Our target is the tRNA-binding arm domain-containing protein of Ramlibacter, annotated as a valyl-tRNA synthetase, and this sequence may be just one domain of it. The binding site runs along its helices, a long strip of leucines, valines and alanines bordered by polar and charged side chains.

Here is the target: MSQVPSHPAIEQARSKTDQVQRDLEVASAELGLTHGALERELPPDVKQGDVAWALHQNKVLERKVQQAAEELEEVTELLEQVKGDGA

And here is our starting binder, a 66-residue miniprotein with two helices: SNPSEAISKTAAILAKILETLEKIIKIIKNLIKEDPKYKDKLKEILKKYENVFNKLSDAYDTLAAQ

Structure prediction before any mutation:
């Protein structure tokens, strides 16, 4: 006999948060690959001004996206604790 | 921190990331217009940036809906 769900909204939030975390990890990896492609495909004389700024920002964004994924990992753990404590 | 506060904070971070990514995309589009020598390779790179933008935008929408 299943317990009456006290946490269906919590489980939905946990599941969606976990999916977003995974999507952010993929996006961070994709930014890393795109940065490498841009660095490899362009000569030094093109990698100045706005293009140099974009390359730098790509590395900054990689880190920010990874940090957001780490924050959501903590959220998932908190939601698991709330669900487990609901007895 | 509590889950609601952390979710709101993460959504705010994504909004800033999307703003910066949009600027990168504009820079690459301008480079394609100015230097057709690299056009095919830069279009492939641009598609990857646009895919990331869409993925992060969907993530933002999901978090904001919570």
């Amino acid at each position: 006999m299943s317990q009456v769900p006290s946490h269906p909204a919590i489980e939905q939030a946990r599941s969606k948060t976990d999916q977003v975390q995974r999507d952010l990890e993929v996006a961070s990896a994709e930014l890393g690959l795109t940065h490498g492609a841009l660095e490899r495909e362009l000569p030094p004389d093109v990698k100045q001004g706005d293009v140099a700024w974009a390359l730098h920002q790509n590395k900054v964004l990689e880190r920010k996206v990874q940090q957001a994924a780490e924050e959501l990992e903590e959220v998932t753990e908190l939601l698991e604790q709330v669900k487990g404590d609901g007895a | 921190s509590n889950p609601s506060e952390a979710i709101s904070k993460t959504a705010a971070i994504l909004a800033k990331i999307l703003e910066t990514l949009e600027k990168i995309i504009k820079i690459i589009k301008n480079l394609i217009k100015e230097d057709p020598k690299y056009k095919d390779k830069l279009k492939e790179i641009l598609k990857k940036y646009e895919n990331v933008f869409n993925k992060l935008s969907d993530a933002y929408d999901t978090l904001a809906a919570q």

Every structure and binding effect we discuss comes from computation, with no experiment behind it. Each step alters the baseline, meaning the best design so far.

## Step 1: V52I

We begin in the binder's second helix, where V52 rests against the target's L31. V52I makes predicted binding stronger, and becomes our baseline. Isoleucine keeps that contact and also reaches the target's E30. Its extra carbon probably covers more surface while preserving valine's branched shape.

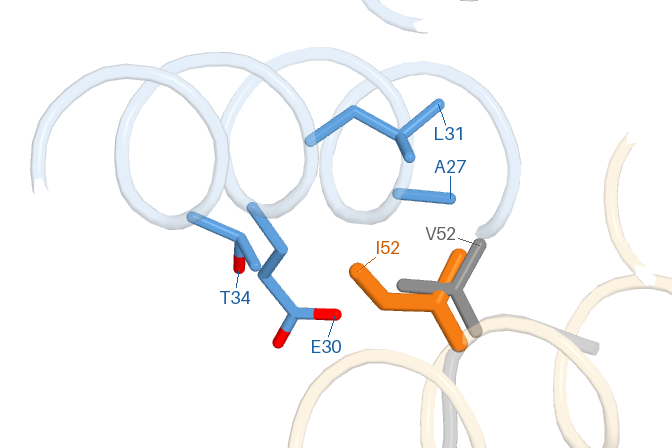
V52I beside the target's A27, E30, L31 and T34, with the old side chain gray, the new one orange and target residues blue. Only one of the repeated predictions is pictured each time, with dashes for its possible hydrogen bonds; the text goes by what most predictions agree on, which may be fewer bonds.

## Step 2: L31A

The binder has its own L31, in the first helix, touching the target's L42 and V46. The binder bearing L31A is predicted to stick worse than the baseline, so leucine stays. Alanine only grazes the target's V51, and the binder's I28 and K41 lose contacts too. Despite small gains elsewhere, shortening this side chain likely leaves a hydrophobic patch underfilled.

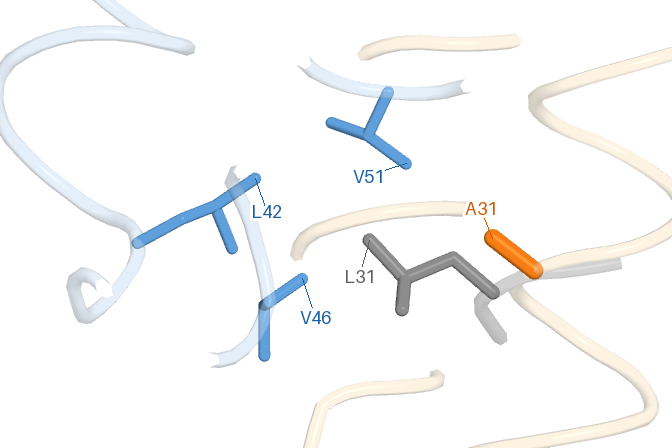
L31A with the target's L42, V46 and V51.

## Step 3: Q66R

The binder's last residue, Q66, just brushes the target's A13, K16 and T17. Built from the baseline, the Q66R variant is a much weaker binder in the model, and we drop it. Its placement is too uncertain to read contacts from. Repulsion between arginine and the target's K16 is one possible explanation.

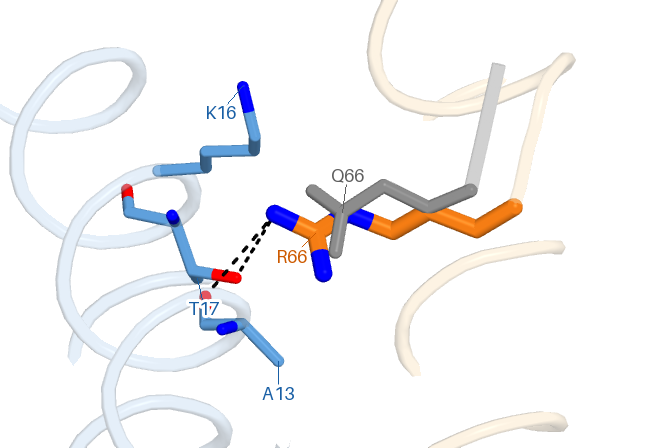
Q66R with the target's A13, K16 and T17.

## Step 4: K55M

In the second helix, the binder's K55 lies against the target's D23 and A27. K55M appears strongly detrimental to predicted binding, so we keep lysine. Methionine retains both contacts and adds the target's V26. The contacts alone don't explain the loss.

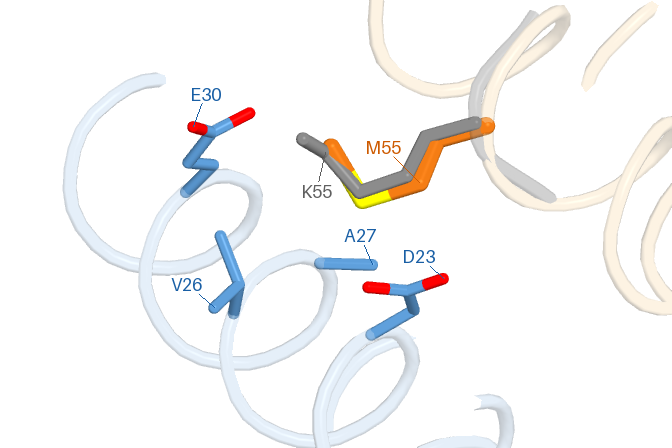
K55M with the target's D23, V26, A27 and E30.

## Step 5: A6Y

Early in the first helix, the binder's A6 makes only glancing contact with the target's V75. A6Y, placed in the baseline, shifts predicted binding sharply for the worse and is discarded. Tyrosine does settle against that valine. Perhaps the ring is too bulky here, though the contacts show no clear cause.

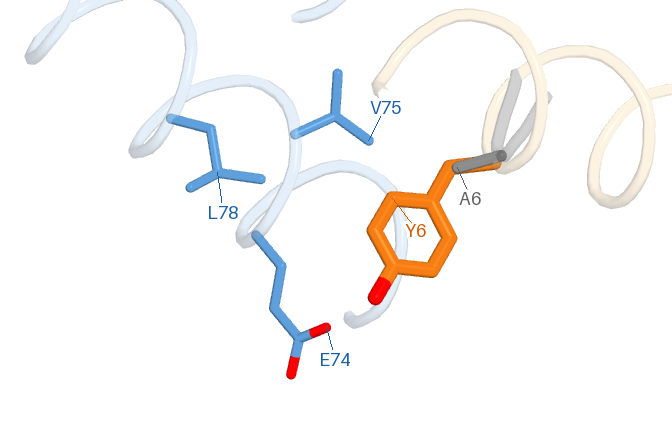
A6Y with the target's E74, V75 and L78.

## Step 6: I24Y+Y38L

Here we change two binder residues. I24, in the first helix, meets the target's A54 and Q57, while Y38, in the connecting loop, covers the target's L42, P43 and V46. I24Y+Y38L makes predicted binding far weaker, and neither change is kept.

The new tyrosine touches the target's L38, A54 and N58, while the leucine holds only P43. The binder's T20, K23 and I27 each lose a contact. The ring may wedge the helices apart, or the loop may lose its grip; this pair cannot tell us which.

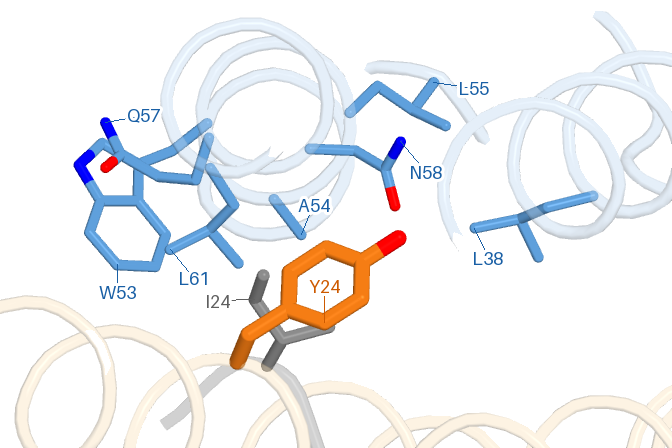
I24Y with the target's L38, W53, A54, L55, Q57, N58 and L61.

## Step 7: I24F

Now we change the binder's I24 alone, again where it meets the target's A54 and Q57. With I24F, the binder is expected to stick far worse than the baseline, so isoleucine remains. The model cannot place this variant reliably. Both designs with a ring here fare badly, suggesting limited room opposite the target's A54.

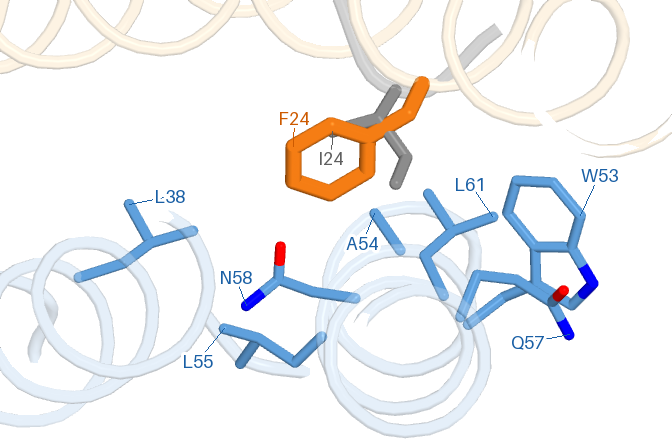
I24F with the target's L38, W53, A54, L55, Q57, N58 and L61.

## Step 8: D35H

In the binder's loop, D35 sits at the very edge of contact with the target's V46. The D35H variant is predicted to be the stronger binder, and becomes the baseline. Histidine leans against that valine, and the binder's L31 takes over from I27 in touching the target's V51. A largely neutral ring plausibly suits this nonpolar neighbor better than a charged carboxylate does.

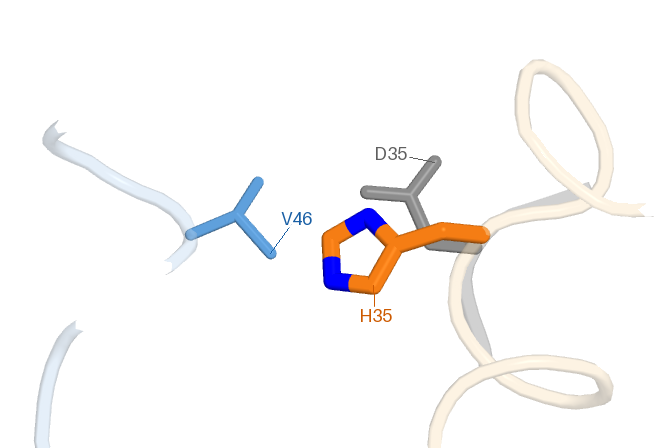
D35H with the target's V46.

## Step 9: L63F

Near the end of the second helix, the binder's L63 bridges the target's V20 and L72. L63F appears highly detrimental to modelled binding, and we set it aside. There is no dependable structure to inspect, but a rigid ring may fit poorly between those residues.

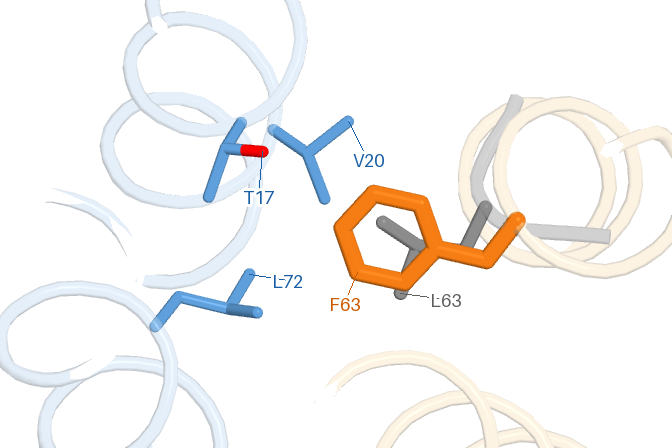
L63F with the target's T17, V20 and L72.

## Step 10: I17L

Midway along the first helix, the binder's I17 contacts the target's L61, K64 and V65. Putting I17L into the baseline leaves predicted binding about where it was, so we stay with isoleucine. Leucine keeps all three partners, although the binder's L56 loses the target's A27. This position seems to accept either shape at the same size.

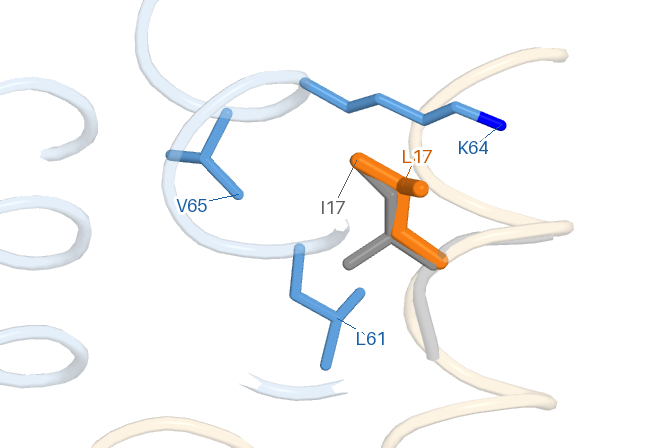
I17L with the target's L61, K64 and V65.

## Step 11: P3I+Q66L

Next, the binder's two ends. P3 rests on the target's L78 and L79, and Q66 skims the target's A13 and K16. P3I+Q66L makes predicted binding stronger, and both changes enter the baseline.

Isoleucine keeps proline's partners, while leucine makes fuller contact with the target's A13 and K16. Unlike arginine, leucine could lie along that lysine's carbon chain without charge repulsion. Added hydrophobic contact is a reasonable explanation, but we cannot credit either change separately.

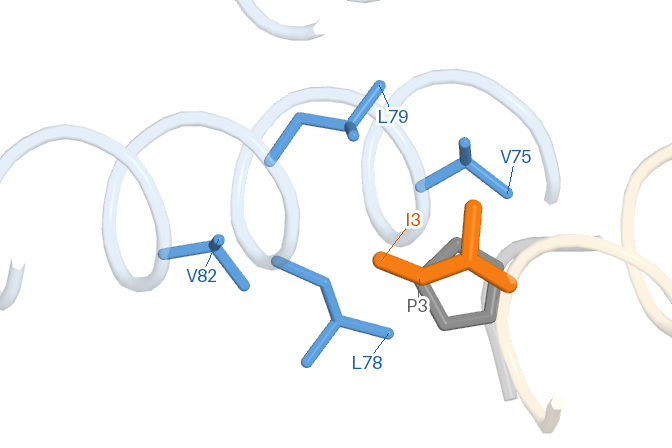
P3I with the target's V75, L78, L79 and V82.

## Step 12: L42I

The binder's L42, in the second helix, touches the target's own L42. The binder bearing L42I is predicted to stick about as well as the baseline, which we retain. Isoleucine preserves the contact. Nearby, the binder's K41 loses its salt bridge to the target's E41, and the binder's E44 comes close to that like charge. Those shifts apparently cost little overall.

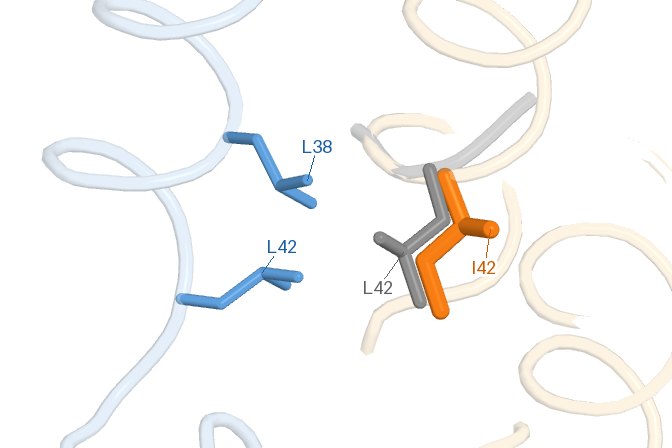
L42I with the target's L38 and L42.

## Step 13: Y49F

The binder's Y49, in the second helix, lies against the target's L31, T34 and N58, and hydrogen-bonds to that asparagine. The Y49F variant is neither clearly stronger nor weaker in the model, so tyrosine stays. Phenylalanine cannot make the hydrogen bond, but keeps all three neighbors and adds the target's L38. Either the hydroxyl matters little, or extra packing compensates.

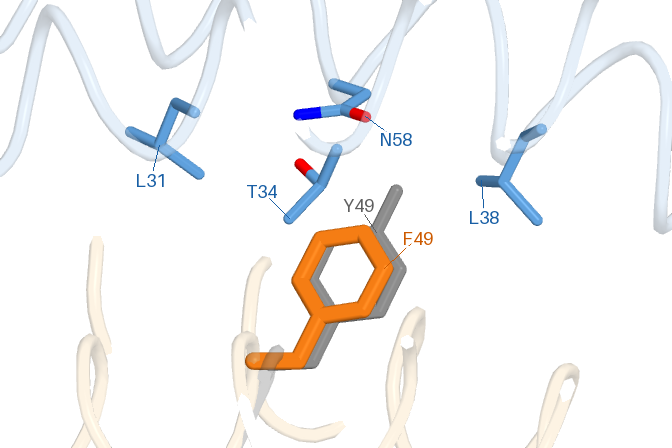
Y49F with the target's L31, T34, L38 and N58.

## Step 14: I45V

One turn back, the binder's I45 touches the target's A37 and L38. I45V appears inconsequential for predicted binding and is not adopted. The shorter valine keeps only the target's L38, which suggests that reaching A37 adds little.

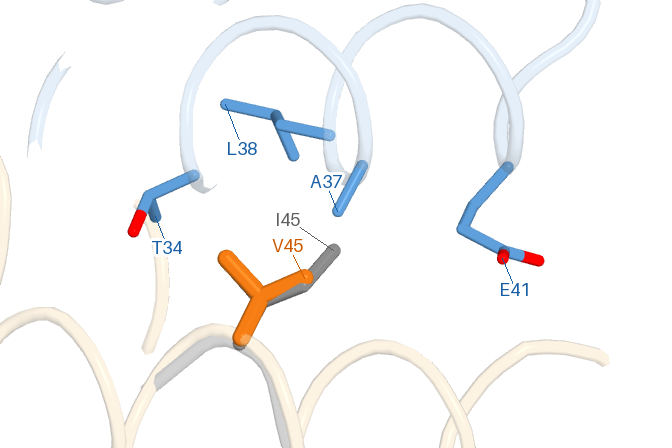
I45V with the target's T34, A37, L38 and E41.

## Step 15: K55N

We return to the binder's K55, beside the target's D23 and A27. K55N leaves computed binding roughly unchanged, and the baseline stands. Asparagine makes no consistent contact with the target, so lysine's charge and contacts seem dispensable. Losing the charge therefore cannot by itself explain methionine's result; perhaps this polar edge disfavors a long hydrophobic group.

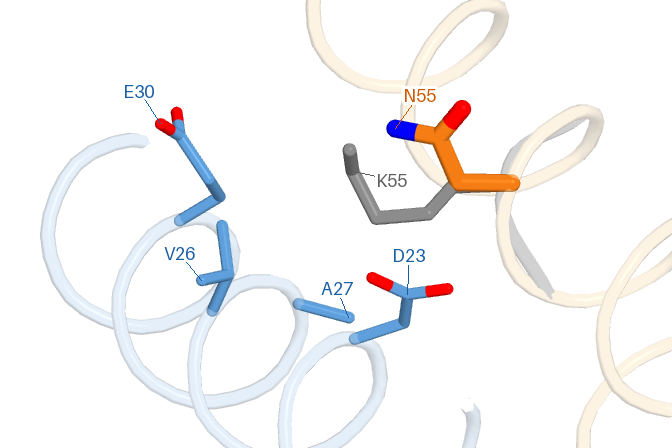
K55N with the target's D23, V26, A27 and E30.

## Step 16: I52Y

The binder's I52 currently touches the target's E30 and L31. I52Y makes predicted binding much weaker, so we keep isoleucine. Tyrosine retains both partners and hydrogen-bonds to the target's T34 and the backbone of E30. But the binder's K55 and L56 lose the target's A27, and the contact between the two L42 residues disappears. The ring probably disturbs the helix's fit more than its new bonds repay.

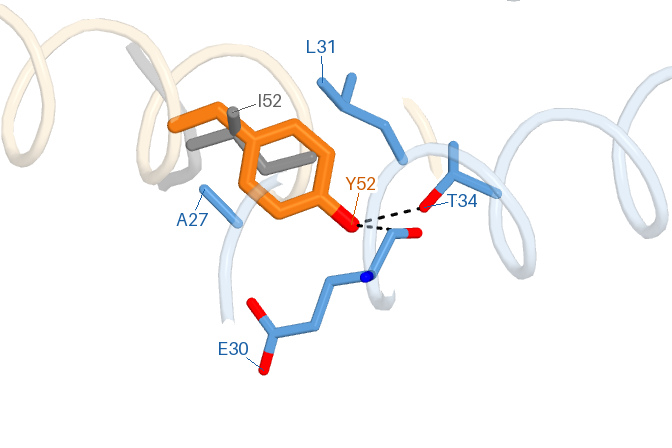
I52Y with the target's A27, E30, L31 and T34.

## Step 17: L56Y+L63F

In the binder's second helix, L56 touches the target's A27 and V65, and L63 touches the target's V20 and L72. With L56Y+L63F, the binder is predicted to stick far worse than the baseline, and we keep both leucines.

Tyrosine adds the target's L24, while phenylalanine trades V20 for T17. The binder's K55 gains a salt bridge to the target's E30, but the binder's I7, T10 and K55 each lose a packing contact. Crowding is plausible. Since L63F alone fared badly on an earlier baseline, we cannot assign blame to L56Y.

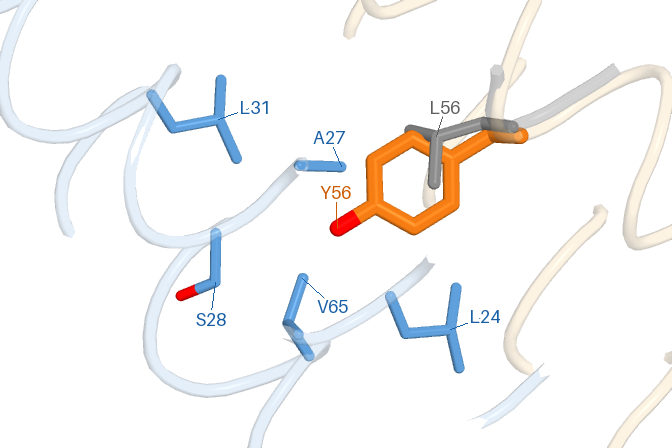
L56Y with the target's L24, A27, S28, L31 and V65.

## What this target wants

Our best design carries P3I+D35H+V52I+Q66L. It is predicted to bind far better than the start, with a confidently modelled interface.

Here is its sequence: SNISEAISKTAAILAKILETLEKIIKIIKNLIKEHPKYKDKLKEILKKYENIFNKLSDAYDTLAAL

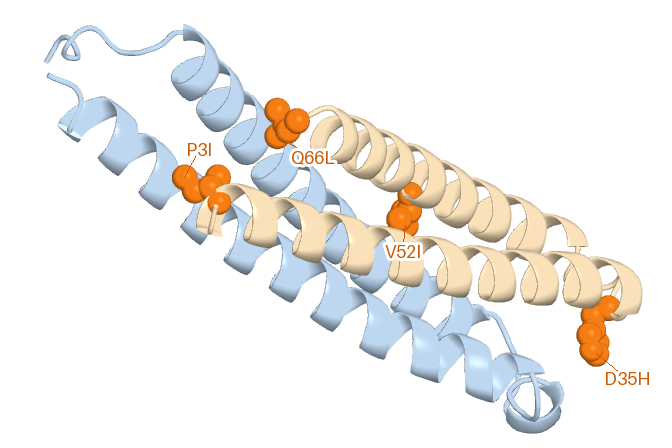
The final complex, with the target pale blue, the binder pale orange and side chains that differ from the start as orange spheres.

The predictions favor a long hydrophobic face made mostly of medium-sized, branched side chains. On the binder, I17, I24 and L31 carry contacts along the first helix, and I45, Y49, I52, L56 and L63 along the second. Position 31 wants more than alanine, and 52 prefers isoleucine to valine or tyrosine. The predictions also favor histidine at 35 against the target's V46 and, as a pair, isoleucine at 3 and leucine at 66.

There is latitude elsewhere on the binder: leucine or isoleucine at 17 and 42, isoleucine or valine at 45, either tyrosine or phenylalanine at 49, and lysine or asparagine at 55.

The predictions argue against aromatic rings at binder positions 6, 24, 52 and 63, methionine at 55, and arginine at 66 near the target's K16. Throughout, they favor modest additions that preserve the fit along both helices over bulky ones that gain a local contact at its expense.